# Mutations in a helical minibinder against ArcB

## The target and its site

ArcB, the aerobic respiration control sensor protein, is a bacterial sensor kinase that helps cells adjust their metabolism to respiratory conditions.

Target sequence: MATVQLESILDLNTLEQYCSAIGAGTLLKSVVLFEQLMPEYVGSLVKANDVNDKDTLCAEAHKFKGAAGSVGLKRIQQFAQKLQHGEESSWEAEHNAWLAEIVEHAGSDLQQLKAFLEAKA

Starting minibinder, 70 residues: SKLLREGLDTLAEIQRMLRETKRKLAEAIAAGESREIVEMLRSIVKSITRLINLFKALIVAIRERIRRQQ

Co-folded model of the target and the binder:
Amino acid sequence: MATVQLESILDLNTLEQYCSAIGAGTLLKSVVLFEQLMPEYVGSLVKANDVNDKDTLCAEAHKFKGAAGSVGLKRIQQFAQKLQHGEESSWEAEHNAWLAEIVEHAGSDLQQLKAFLEAKA
Amino acid sequence: SKLLREGLDTLAEIQRMLRETKRKLAEAIAAGESREIVEMLRSIVKSITRLINLFKALIVAIRERIRRQQ
Repeated sequence: MATVQLESILDLNTLEQYCSAIGAGTLLKSVVLFEQLMPEYVGSLVKANDVNDKDTLCAEAHKFKGAAGSVGLKRIQQFAQKLQHGEESSWEAEHNAWLAEIVEHAGSDLQQLKAFLEAKA
Repeated sequence: SKLLREGLDTLAEIQRMLRETKRKLAEAIAAGESREIVEMLRSIVKSITRLINLFKALIVAIRERIRRQQ
């Protein structure tokens, strides 16, 4: 059902803790600010990958993981974490797929986060 | 710029809320509240701290955007 799908996309426990502490309205302001910068985060990943700059790609993935995780975007945070760890044996074969998941889902996952918070405000 | 001002105002609001939550945590410990309550408050402090760190990084990104537009 929607709760199971939503739990895979959003870090619901963290979001409920945020709402208890600062309110859904204030958290929504934070998410809207993140939304304004999301294209820059994703664009930096794509650019680094396009020029085969692995060190930059992993560093930018680390930054993106931190940002996405901080606003409760669980699915794209998990792919960013995988993308960050260029030392893992699977990285060379899989990183393009993980980046593709981020590119595909970042916008829609963010819209689901906004809808979740709007329902609580 | 408007975006920078909005970001700084929101950061200050969240920092104020972190201070309040840390105060609630200290009070809970002093009152001998259950470990469950204390650990819940510690988790909330950690989560708000992560959000504050995000905002600081977003402020830097906004300042960089403004500098590039000059």

The site lay across several target helices. Leu33, Phe34, Leu37 and Tyr41 formed a hydrophobic patch, bordered by Gln36 and Glu40. Thr26, Leu27, Lys29 and Ser30 made a middle region of mixed polarity, near the segment from Gly66 to Val71. Gln17, Tyr18, Ser20, Ala21 and Ile22 formed the far end.

All structures here were computed rather than measured, and each binding outcome is a prediction from a modeled interface. Every variant was built on and compared with the template, the best design up to that point. The first template was the starting design, which met the target through helices 1 and 2.

## L58A

With L58A, predicted binding deteriorated versus the template. Binder Leu58, on helix 2, had nestled against target Leu33, Phe34, Leu37 and Tyr41. The alanine variant could not be placed reliably on the target, so its contacts were unknown. A lone methyl group was probably too small to cover the patch that leucine had filled. Leu58 stayed.

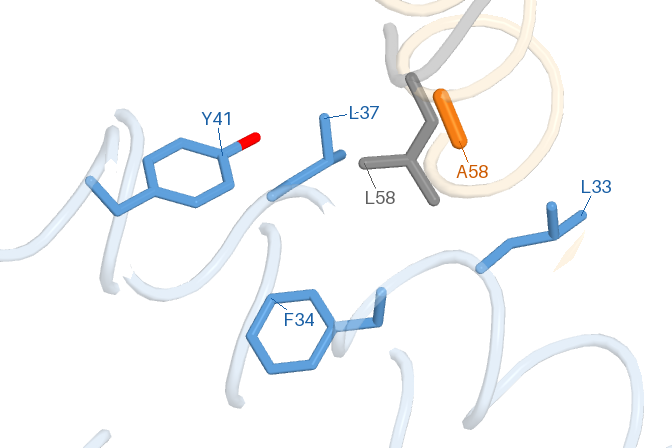
L58A, with the old side chain in gray, the new one in orange, and target Leu33, Phe34, Leu37 and Tyr41 in blue. In every panel, a dashed line is a polar contact in that particular model; the description keeps to bonds found in a majority of the models.

## R65G

The R65G variant seemed, in the model, to bind less strongly than the template. Binder Arg65, late in helix 2, had formed a salt bridge with target Glu40 and a hydrogen bond to the backbone of Gln36. No dependable complex emerged for the variant. Glycine cannot replace those side-chain interactions and also tends to loosen helices, so either effect may have contributed. The mutation was dropped.

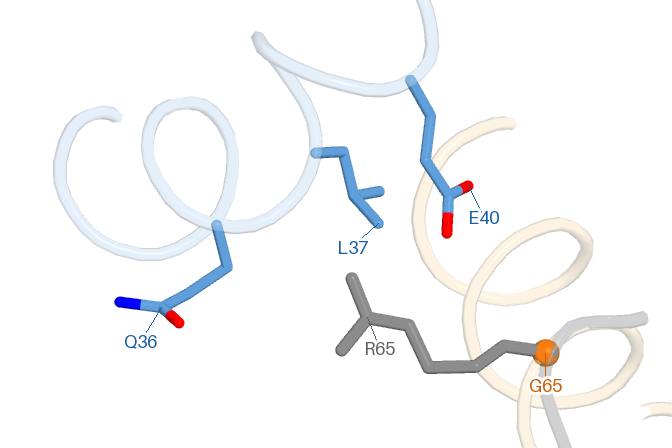
R65G beside target Gln36, Leu37 and Glu40.

## G7P

The G7P variant was expected to show weaker binding than the template. Binder Gly7, on helix 1, had only grazed target Leu33, and the variant's position on the target was uncertain, so contacts explained little. The likelier cause lay in the backbone: proline lacks the amide hydrogen needed for helical hydrogen bonding and may have bent helix 1. Gly7 was retained.

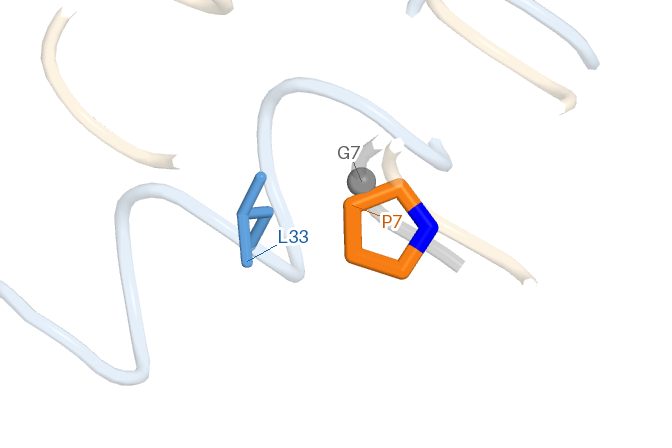
G7P beside target Leu33.

## T10W

With T10W, the binder ranked below the template in predicted binding. Binder Thr10, on helix 1, had made only glancing contact with target Lys29 and Ser30. Light contact does not guarantee room for a large ring, and tryptophan may have crowded the target helix, although the modeled complex was too uncertain to confirm this. The template was unchanged.

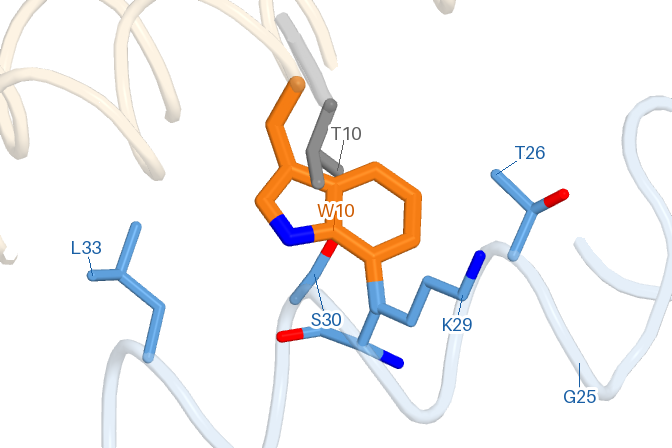
T10W with target Gly25, Thr26, Lys29, Ser30 and Leu33.

## R50S/R65Y

Relative to the template, R50S/R65Y made the computed interaction weaker. On helix 2, binder Arg50 had hydrogen-bonded to the backbone of target Gly69 and, through its own backbone, to Ser70. Binder Arg65 had engaged target Gln36 and Glu40. Neither replacement offered arginine's positive charge or flexible reach, a plausible reason for the decline. The variant had no reliable pose, and the cost of R50S alone could not be separated out. Both arginines stayed.

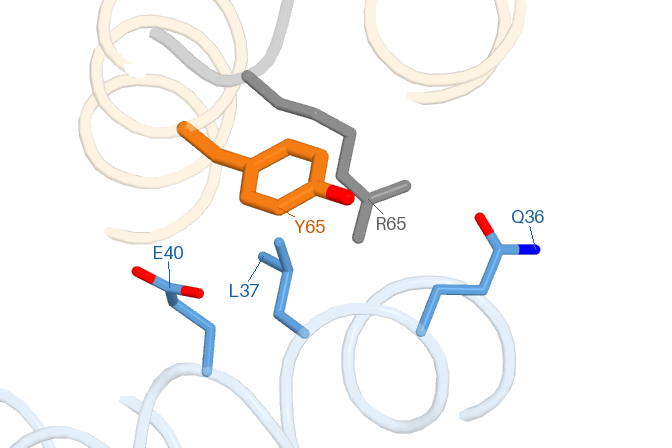
R65Y with target Gln36, Leu37 and Glu40.

## L54F

With L54F, predicted binding held steady versus the template. Binder Leu54, on helix 2, had rested against target Ala67 and Ser70. Phenylalanine kept those contacts and reached target Phe34 and Val71 as well. However, the backbone hydrogen bonds from binder Ser47 to target Tyr18 and from binder Arg50 to target Ser70 disappeared. The added packing may have been offset by these losses nearby, and Leu54 was kept.

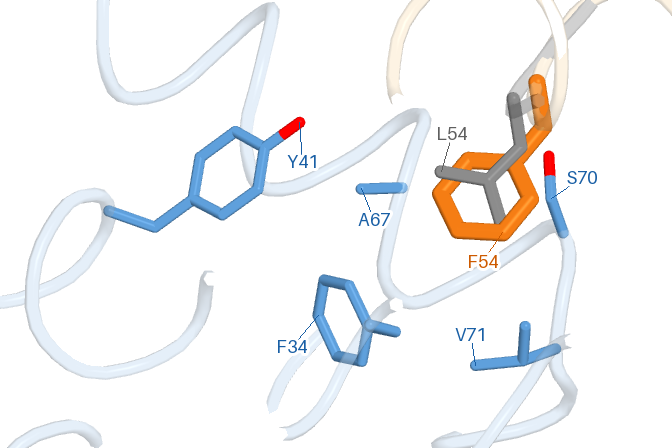
L54F among target Phe34, Tyr41, Ala67, Ser70 and Val71.

## I44H

The I44H variant appeared, by prediction, to bind more strongly than the template. Binder Ile44, on helix 2, had leaned on target Gln17, whereas histidine lay against Ser20 and Ala21. Elsewhere, binder Leu51 gained contact with target Leu27. Binder Glu13 stopped packing against target Thr26, and the same backbone hydrogen bonds lost with L54F were lost again.

A polar ring may have suited this partly polar edge better than a branched hydrocarbon, though the benefit could also have come from the wider adjustment of the interface. I44H became part of the template.

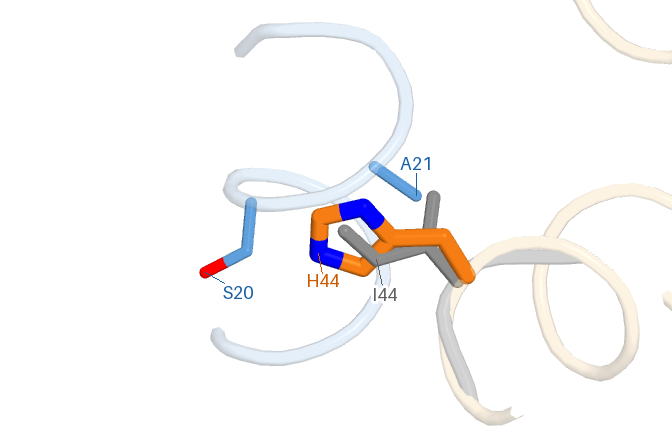
I44H with target Ser20 and Ala21, the old binder superimposed on the new pose.

## E13W

The E13W variant was predicted to show weaker binding than the template. Binder Glu13, on helix 1, had formed a salt bridge with target Lys29. Tryptophan exchanged this for packing against Thr26, and binder Ile62 lost contact with target Leu33. A complementary charge was apparently worth more here than added nonpolar surface, and Glu13 remained.

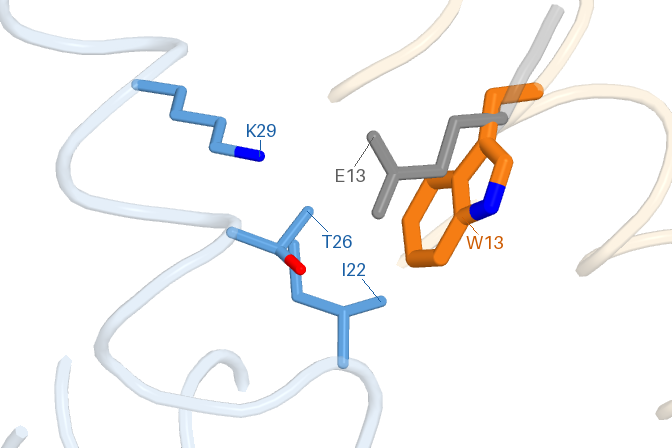
E13W near target Ile22, Thr26 and Lys29.

## S43A

With S43A, the binder ranked alongside the template in modeled binding. Binder Ser43, on helix 2, had hydrogen-bonded to target Gln17, while alanine made no persistent contact. Hydrogen bonds at the rim of an interface often add little because water can satisfy both partners, which may have been the case here. The mutation was not carried forward.

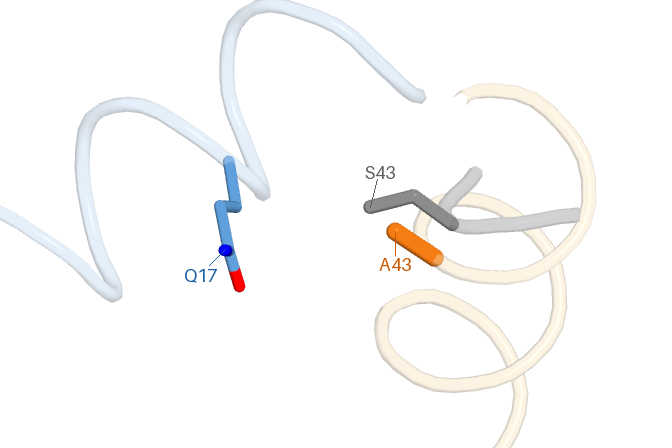
S43A beside target Gln17.

## E13G/F55K

Relative to the template, E13G/F55K made the predicted interaction far weaker. Binder Glu13 had paired with target Lys29, and binder Phe55, on helix 2, had covered target Ser30 and Leu33. The variant gave no trustworthy binding geometry. Glycine removed a favorable charge, while lysine would have brought a positive one against a hydrophobic surface near target Lys29. Both could have hurt, but their shares were unresolved, and neither was kept.

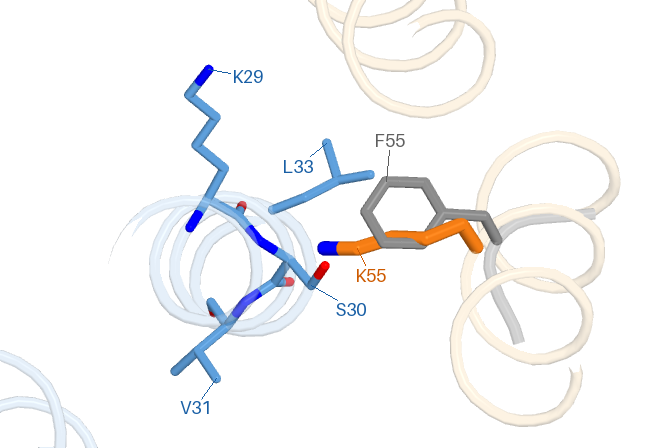
F55K with target Lys29, Ser30, Val31 and Leu33, the variant superimposed on the earlier design's pose.

## S47E/R68Y

With S47E/R68Y, computed binding deteriorated sharply versus the template. On helix 2, binder Ser47 had sat against target Tyr18, and binder Arg68 had formed a salt bridge with target Glu40. Glutamate may have been too large or too costly to bury in serine's place, and tyrosine could not preserve the charge pair. Without a reliable pose or either single mutant, these remained possibilities. The pair was discarded.

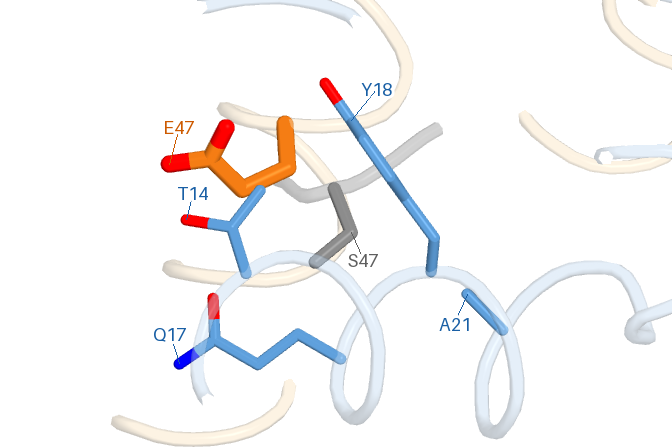
S47E among target Thr14, Gln17, Tyr18 and Ala21.

## A61M

The A61M variant seemed, in the model, to bind far more strongly than the template. Binder Ala61, on helix 2, had scarcely reached target Leu37 and Tyr41, whereas methionine packed against both. Its long, flexible side chain probably filled vacant space and extended the hydrophobic contact made by binder Leu58, one helical turn away. A61M joined I44H in the template.

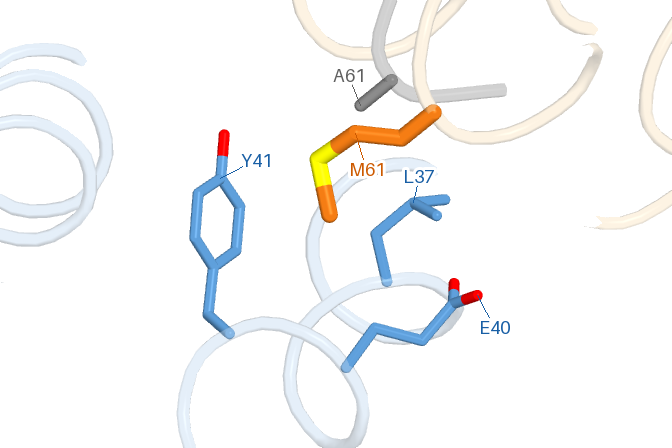
A61M with target Leu37, Glu40 and Tyr41.

## I14Y

The I14Y variant was expected to show stronger binding than the template. Binder Ile14, on helix 1, had only brushed target Thr26 and Ser30. Tyrosine lay against target Ile22 and Thr26 and hydrogen-bonded to Ser30, although binder Ile48 lost contact with target Ala21. A ring tipped with a hydroxyl plausibly matched this mixed surface by supplying both packing and a polar partner. I14Y was carried forward.

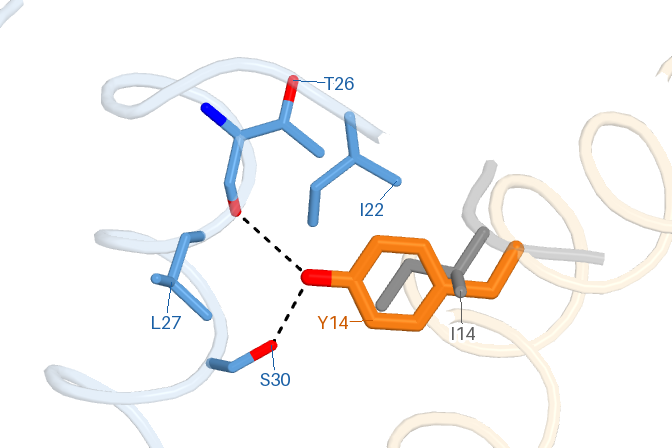
I14Y with target Ile22, Thr26, Leu27 and Ser30.

## M61R

With M61R, the binder ranked level with the template in predicted binding. Binder Met61 had by now contacted target Leu37, Glu40 and Tyr41. Arginine kept the Tyr41 contact, hydrogen-bonded to target Ser44 and formed a salt bridge with target Glu60, but also approached the positive charge of target Lys63. Binder Arg65 gained packing against target Glu40.

The new interactions may have balanced the lost packing and the repulsion. Since both long residues reached Tyr41, length seemed to matter more than strict hydrophobicity. Met61 stayed.

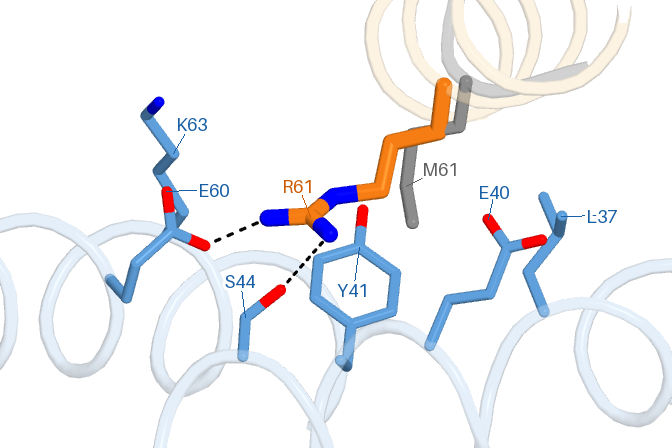
M61R among target Leu37, Glu40, Tyr41, Ser44, Glu60 and Lys63.

## L51Q/F55V

Relative to the template, L51Q/F55V made the modeled interaction stronger. Binder Leu51, on helix 2, had packed against target Tyr18 and Leu27, whereas glutamine hydrogen-bonded to target Ser30 and the backbone of Ser70. At binder position 55, valine kept phenylalanine's contact with target Leu33 but gave up Ser30.

Elsewhere, binder Glu13 gained a hydrogen bond to target Thr26, binder Arg50 switched its hydrogen bond from the target Gly69 backbone to Tyr18, and binder His44 stopped packing against target Ser20. The smaller valine may have made room for this rearrangement, but the comparison could not credit either mutation alone. Both entered the template.

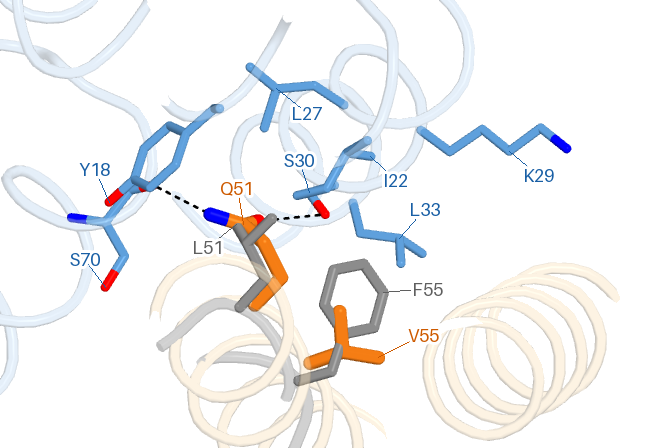
L51Q/F55V with target Tyr18, Ile22, Leu27, Lys29, Ser30, Leu33 and Ser70.

## Q51M

With Q51M, predicted binding held steady versus the template. Methionine replaced the hydrogen bonds of binder Gln51 with packing against target Tyr18, Ile22, Leu27 and Ser70. Binder Arg50 regained its bond to the target Gly69 backbone, while binder Val55 lost contact with target Leu33. Glutamine's hydrogen bonds therefore seemed replaceable by nonpolar contact from a side chain of similar length. Gln51 was retained.

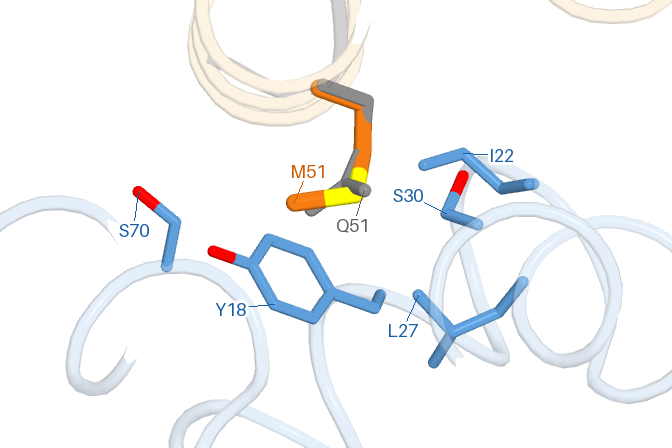
Q51M with target Tyr18, Ile22, Leu27, Ser30 and Ser70.

## The best design

The best design carried I14Y/I44H/L51Q/F55V/A61M. It ranked far above the starting design in predicted binding, and its interface was modeled with confidence.

Final sequence: SKLLREGLDTLAEYQRMLRETKRKLAEAIAAGESREIVEMLRSHVKSITRQINLVKALIVMIRERIRRQQ

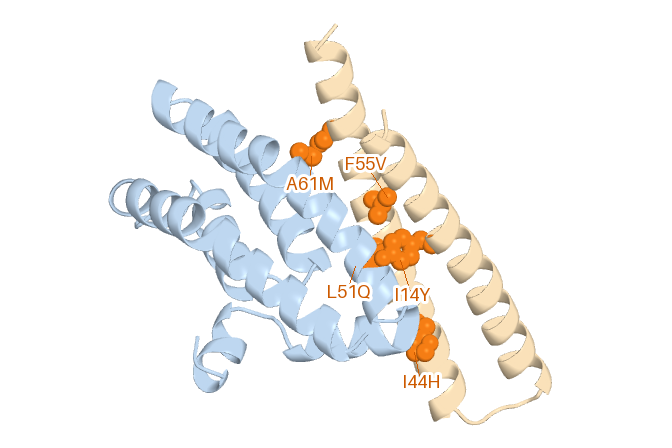
The whole final complex, with the target in pale blue, the binder in pale orange, and side chains that differ from the start as orange spheres.

## What ArcB wanted from a binder

The predictions favored thorough coverage of the target's hydrophobic patch by helix 2. This meant leucine rather than alanine at binder position 58 and a long side chain at 61, either methionine or arginine, that reached target Tyr41. Complementary charges flanked the interface, with binder Arg65 and Arg68 facing target Glu40 and binder Glu13 facing target Lys29, although Arg68 was never varied alone.

Across the more polar parts of the site, the models preferred tyrosine at binder position 14, near target Thr26 and Ser30, and histidine at 44, near target Ser20 and Ala21. Glutamine and methionine served about equally at binder position 51 when paired with valine at 55. Position 54 accepted leucine or phenylalanine, and position 43 did not need its hydrogen bond.

The predictions disfavored proline at binder position 7, tryptophan at 10 or 13, alanine at 58 and glycine at 65, as well as R50S/R65Y. The largest predicted losses came from E13G/F55K and S47E/R68Y, each of which removed a salt bridge while placing a new charge where a neutral side chain had packed against the target.